Substitutions in a minibinder against a GNAT family N-acetyltransferase

An arginine set between two glycines in a surface loop marked the binding site on the target, a GNAT family N-acetyltransferase from a Bacteroidota bacterium. The site also took in a sheet edge and neighbouring helices. All structures and binding changes described here were computational predictions, not experimental observations.

Target sequence, possibly one domain of the protein: MLSKFQNEEAIANQIMDNYLYFLLRSSSNLGYLSVKAEDQHLFISKVYVKADARGRGYGKTLIEKAISVAKEHNLHSLRLTVYKYNLDTIAAYEKMGFIKNREVVADIGNGYVMDDYEMIHLLD

Starting minibinder, 85 residues: QSVEDLYNFYSKLLGEELAKKLFEEAYEEVKDTGDEEALKNAFMELAADKMNPKQIKATMEFRNLTFEELTEKELIEAVKEIRGQ

Binder helices 3 and 4 lay along the target's Arg56 loop and the helix following it. A short binder strand paired with target Leu23 and Arg25, and helix 5 lay across the target's sheet and first helix. Each candidate was made from the current lead, initially the starting design, and compared with it. Substitutions always refer to the binder.

(1) E81D shortened a helix 5 glutamate that hydrogen-bonded to target Asn29. Predicted affinity was essentially unchanged, and the substitution was not kept. Aspartate preserved the hydrogen bond and formed a salt bridge with target Lys50, suggesting that the shorter acid could serve equally well.

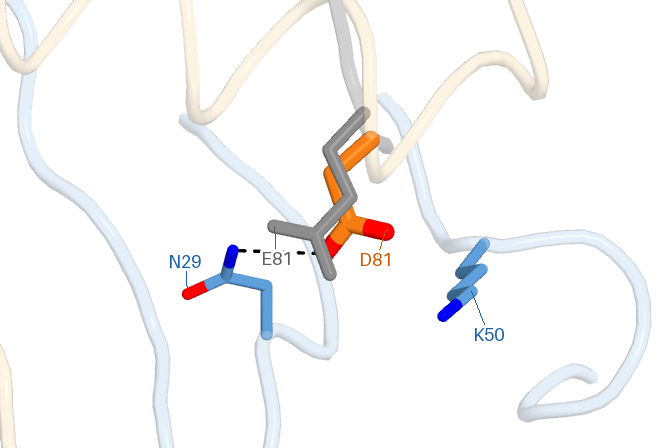
E81D beside target Asn29 and Lys50, with the old side chain gray, the new one orange and target residues blue. Throughout, dashed lines are the polar contacts of just the one model drawn; the text goes by what most predictions agree on, which may be fewer bonds.

(2) T66V+E72D altered the strand threonine whose backbone paired with target Arg25 and a helix 5 glutamate resting on target Ala12 and Ile15. The pair had no appreciable effect on predicted affinity and was set aside. Val66 kept the backbone pairing, which needs no particular side chain, and packed against Arg25. Asp72 made no persistent contact, so the glutamate's packing may have been dispensable or offset by the valine.

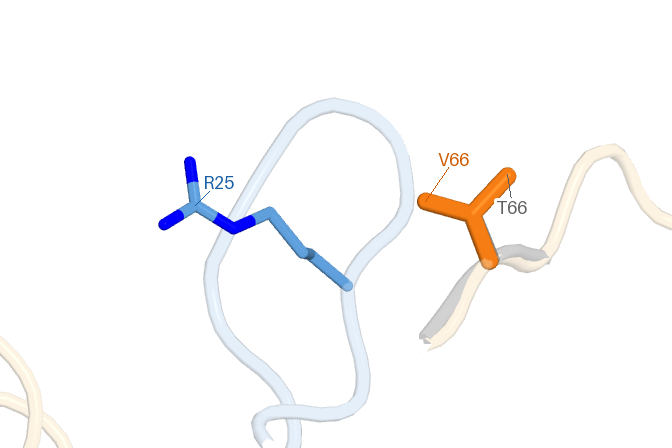
T66V with target Arg25.

(3) F23Y+E69I changed a helix 2 phenylalanine with no lasting target contact and a loop glutamate lying against target Phe22. Predicted affinity was higher, and this candidate became the current lead. Tyr23 stayed off the target, Ile69 packed on Phe22, and the backbones of binder Ala48 and Met51 gained hydrogen bonds to target Lys60. A hydrocarbon plausibly suited the aromatic ring better than a carboxylate did, although the two substitutions were not separated.

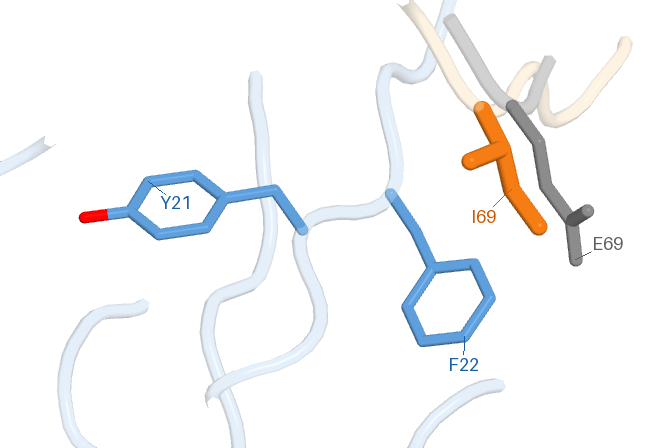
E69I next to target Tyr21 and Phe22.

(4) In E45D+L75E, the helix 3 glutamate had touched target Gly55 and hydrogen-bonded to the backbones of Arg56 and Gly57, while the helix 5 leucine had packed on target Ile11, Ile15 and Tyr21. The combination was predicted to destabilize the complex and was dropped. Asp45 no longer reached the Arg56 backbone, and Glu75 lost Ile11 while bringing a charge to a hydrophobic patch. Either could have been responsible.

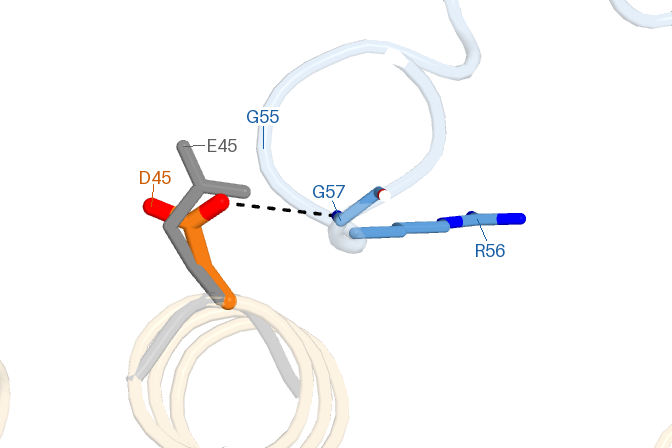
E45D at the target loop of Gly55, Arg56 and Gly57.

(5) P53A replaced a helix 4 proline that leaned on target Glu64. The substitution was predicted to stabilize the complex and joined F23Y+E69I in the current lead. Ala53 only grazed Glu64, binder Ala48 gained packing on target Gly57, and binder Glu77 came near the like-charged target Glu8. These contacts offered no clear explanation; removing the rigid ring may have let helices 3 and 4 settle more favorably.

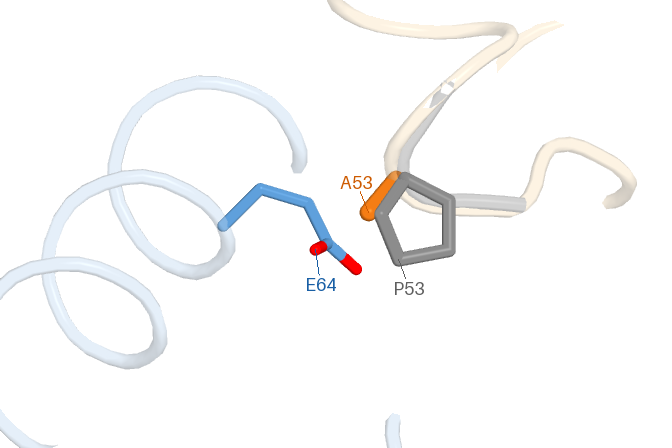
P53A near target Glu64.

(6) E72K reversed the charge of the helix 5 residue lying on target Ala12 and Ile15. Predicted affinity was far lower, and the lead was retained. Lys72 touched only Ile15. Because aspartate had given up both contacts in candidate 2 without evident cost, the positive charge was a likelier cause than lost packing, though no repelling partner was apparent.

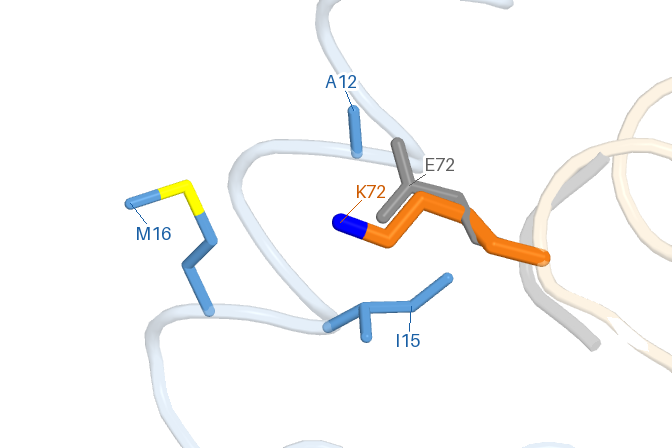
E72K with target Ala12, Ile15 and Met16.

(7) E45D+A48V combined shortening of the glutamate that held the Arg56 loop with enlargement of a helix 3 alanine packed on target Gly57 and Lys60. The pair was predicted to destabilize the complex severely and was discarded. Val48 reproduced the alanine's contacts, whereas Asp45 again missed the Arg56 backbone. That recurring loss pointed toward the aspartate, but this candidate alone could not exclude crowding by valine.

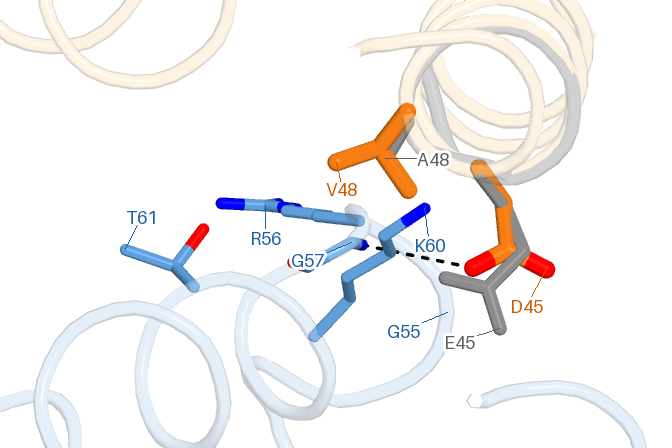
E45D+A48V against target Gly55, Arg56, Gly57, Lys60 and Thr61.

(8) N64G removed the side chain of a loop asparagine that only brushed target Arg25 and Ser26. Predicted affinity stayed about level, leaving the lead in place. Glycine was just as peripheral, consistent with a position that contributed little to the interface.

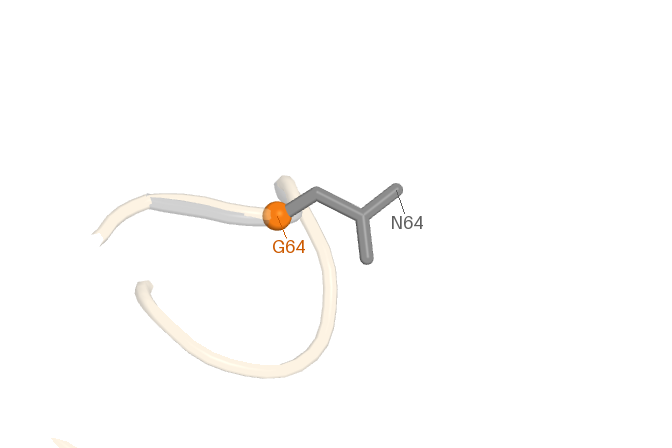
N64G, with no target residue near enough to be drawn.

(9) M60F+L65V changed a helix 4 methionine on target Thr61 and a loop leucine on target Tyr58. Predicted affinity was lower, and neither substitution was kept. Phe60 extended to target Glu64 and Lys65, and Val65 traded Tyr58 for target Leu24. Binder Asn41 and Met44 lost hold of Arg56, while Met51 and Ala53 found partners farther along the target helix. This segment had apparently shifted, with the new contacts failing to compensate.

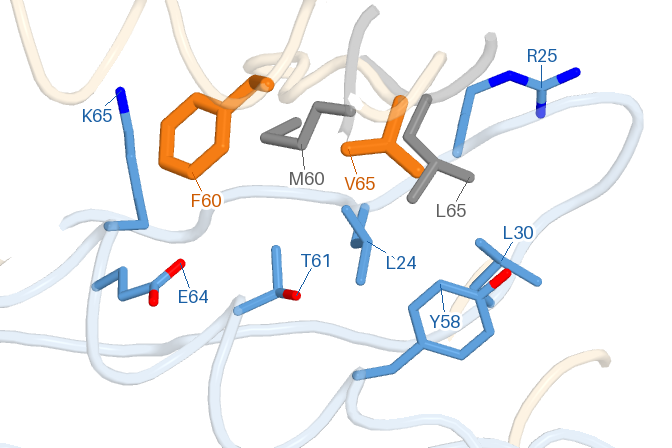
M60F+L65V among target Leu24, Tyr58, Thr61, Glu64 and Lys65.

(10) V79A+Q85H altered a helix 5 valine touching target Ile11 and Tyr32 and the terminal glutamine, which hydrogen-bonded to target Asn7. The candidate was predicted to destabilize the complex and was not pursued. Ala79 reached only Tyr32, and His85 scarcely met Asn7. Both reduced hydrophobic filling and the missing hydrogen bond were plausible costs.

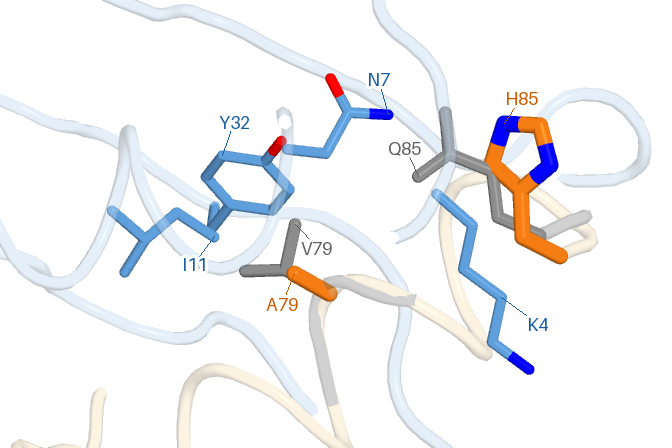
V79A+Q85H with target Lys4, Asn7, Ile11 and Tyr32.

(11) E72L+L75M replaced the glutamate on target Ala12 and Ile15 and the leucine then resting on target Ile11 and Tyr21. Predicted affinity was comparable to that of the lead, which stood. Leu72 kept both contacts, and Met75 exchanged Ile11 for target Leu23. Position 72 therefore seemed not to require an acid, and position 75 appeared to accept another hydrophobic residue.

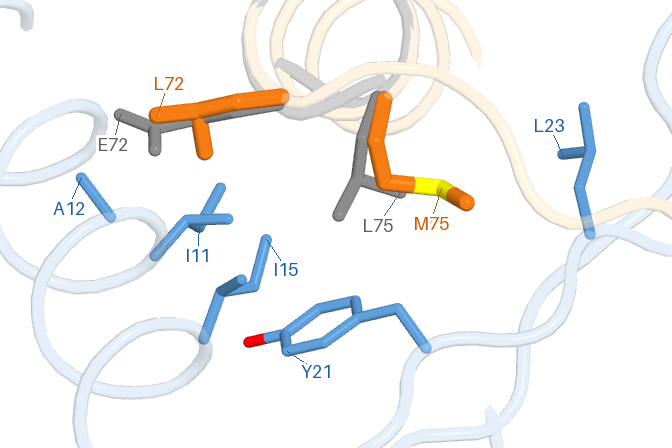
E72L+L75M over target Ile11, Ala12, Ile15, Tyr21 and Leu23.

(12) F67L+E68I changed adjacent strand residues. The phenylalanine had nestled among target Phe22, Leu24, Thr61, Leu62 and Lys65; the glutamate had paired with the target Leu23 backbone and packed on Arg25. Predicted affinity was much lower, and the pair was rejected. Leu67 retained only Leu24 and Lys65, while Ile68 kept the backbone pairing but moved its packing from Arg25 to Leu23. Leucine probably underfilled the pocket, and losing the acid beside Arg25 may have added to the cost.

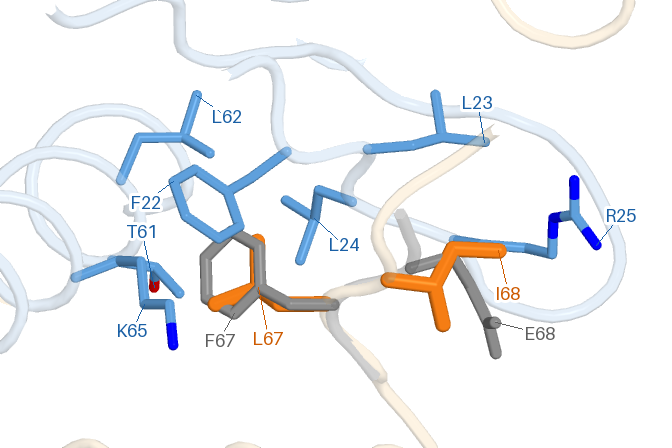
F67L+E68I with target Phe22, Leu23, Leu24, Arg25, Thr61, Leu62 and Lys65.

(13) M44I+E68Q altered a helix 3 methionine lying on target Arg56 and the strand glutamate beside target Arg25. The substitutions were predicted to destabilize the complex and were not carried forward. Both residues kept their contacts, and Gln68 added a hydrogen bond to Arg25, although binder Ala48 left target Gly57. Weaker attraction to Arg25 or a poorer fit of branched isoleucine in the helix could have explained the result.

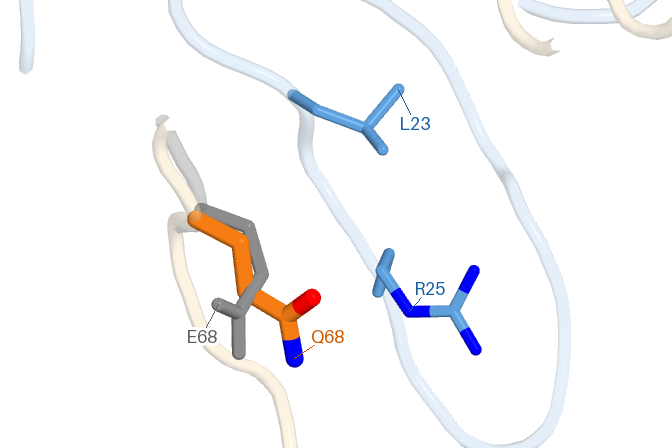
E68Q beside target Leu23 and Arg25.

(14) R63G+F67L paired the same pocket substitution with removal of a helix 4 arginine that had hydrogen-bonded to the target Arg56 backbone and both bonded to and packed on Tyr58. Predicted affinity was markedly lower, so the lead was unchanged. Gly63 had no stable contact, and Leu67 again failed to reach target Thr61 and Leu62. The result supported a need for the aromatic ring, but deletion of the arginine could also have been costly.

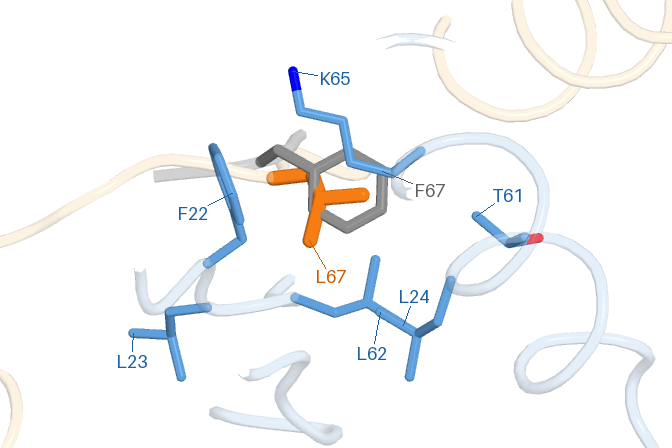
F67L among target Phe22, Leu24, Thr61, Leu62 and Lys65.

(15) E81D was repeated in the current lead, where the glutamate both hydrogen-bonded to target Asn29 and formed a salt bridge with Lys50. Predicted affinity barely moved, and glutamate was retained. Aspartate made the same interactions, again suggesting that chain length mattered little here.

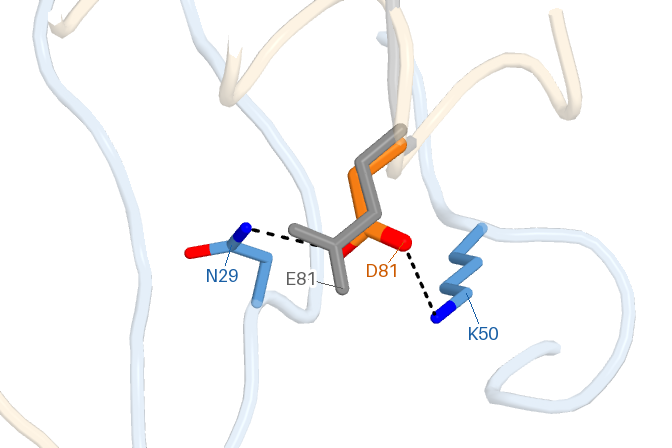
E81D with target Asn29 and Lys50.

(16) I69E+K80R restored glutamate at the loop position on target Phe22 and replaced a helix 5 lysine salt-bridged to target Glu8. The candidate had lower predicted affinity and was dropped. Glu69 still touched Phe22, but Arg80 left Glu8 and lay near the like-charged target Lys4. This agreed with a hydrophobic preference at position 69, although the broken salt bridge offered an equally reasonable explanation.

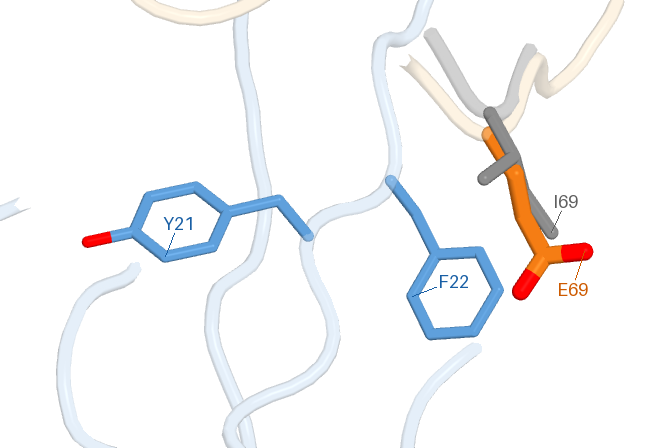
I69E next to target Tyr21 and Phe22.

(17) A48V, this time alone, enlarged the alanine that packed on target Gly57 and Lys60. It was predicted to leave the stability of the complex about the same and was not adopted. Valine kept that packing and the backbone hydrogen bond to Lys60. The large loss in candidate 7 therefore probably arose from E45D, alone or in combination with valine.

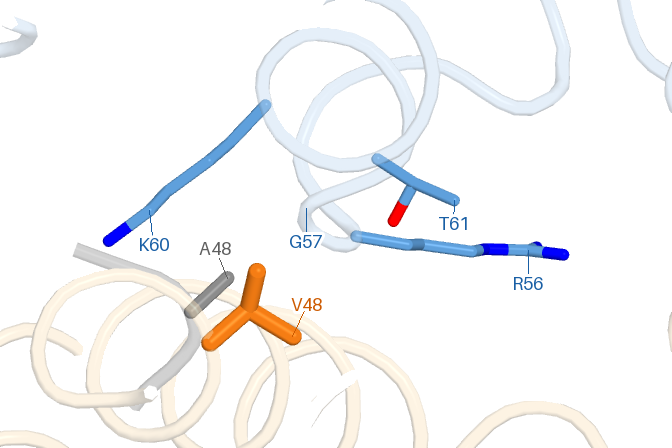
A48V with target Arg56, Gly57, Lys60 and Thr61.

(18) I82F enlarged a helix 5 isoleucine enclosed by target Asn29, Gly31, Tyr32, Tyr48 and Lys50. It was predicted to destabilize the complex strongly and was rejected. Phe82 additionally touched target Leu23 and Leu30, but neighbouring binder Arg83 lost its hydrogen bond to Tyr32. The ring was probably too bulky for this hollow, despite its wider contact.

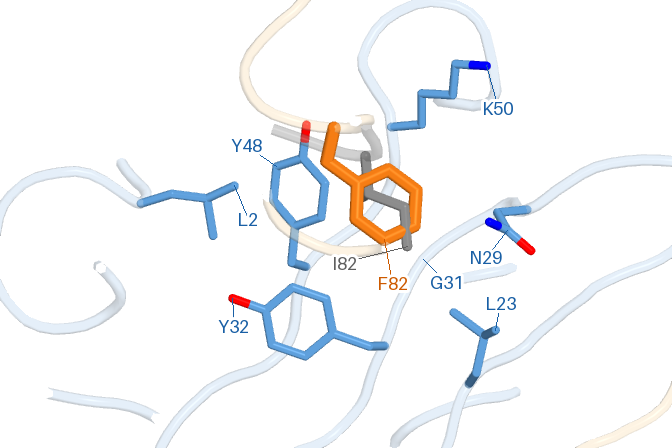
I82F surrounded by target Leu23, Asn29, Gly31, Tyr32, Tyr48 and Lys50.

(19) A48S+V79M changed the alanine on target Gly57 and Lys60 and the valine on target Ile11 and Tyr32. Predicted affinity was lower, and the lead was kept. Ser48 retained its backbone hydrogen bond but lost its packing. Met79 spread to target Tyr21 and Lys46, while binder Leu75 lost Ile11. Polarity at position 48 or excess length at position 79 may have been at fault.

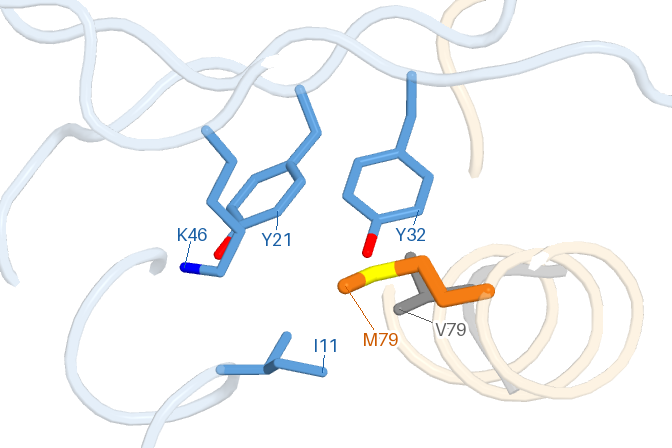
V79M with target Ile11, Tyr21, Tyr32 and Lys46.

The best design overall was candidate 5, carrying F23Y+E69I+P53A. Its predicted affinity was far higher than that of the starting design, and its interface was modelled with confidence.

Final sequence: QSVEDLYNFYSKLLGEELAKKLYEEAYEEVKDTGDEEALKNAFMELAADKMNAKQIKATMEFRNLTFEILTEKELIEAVKEIRGQ

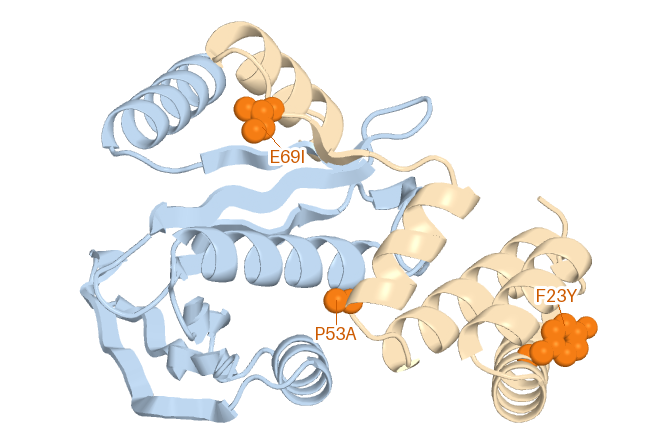
The final complex, with the target pale blue, the binder pale orange and side chains that differ from the start as orange spheres.

Taken together, the predictions favored a binder strand paired with target Leu23 and Arg25, bearing phenylalanine at position 67 to reach Thr61 and Leu62, glutamate at 68 beside Arg25, and a hydrophobic residue at 69 on Phe22. At the target's Arg56 loop, they favored the full reach of binder Glu45, supported by Asn41, Met44 and Arg63, with a small nonpolar residue at 48 and alanine over proline at 53. Along helix 5, they favored a hydrophobic residue at 75, compact branched side chains at 79 and 82, and lysine at 80 opposite target Glu8. Many of these preferences rested on paired substitutions and remained tentative. Binder position 64 tolerated glycine, and 81 accepted either acid. The clearest choices to avoid were lysine at 72 and phenylalanine at 82, followed by shortening Glu45 or shrinking Phe67.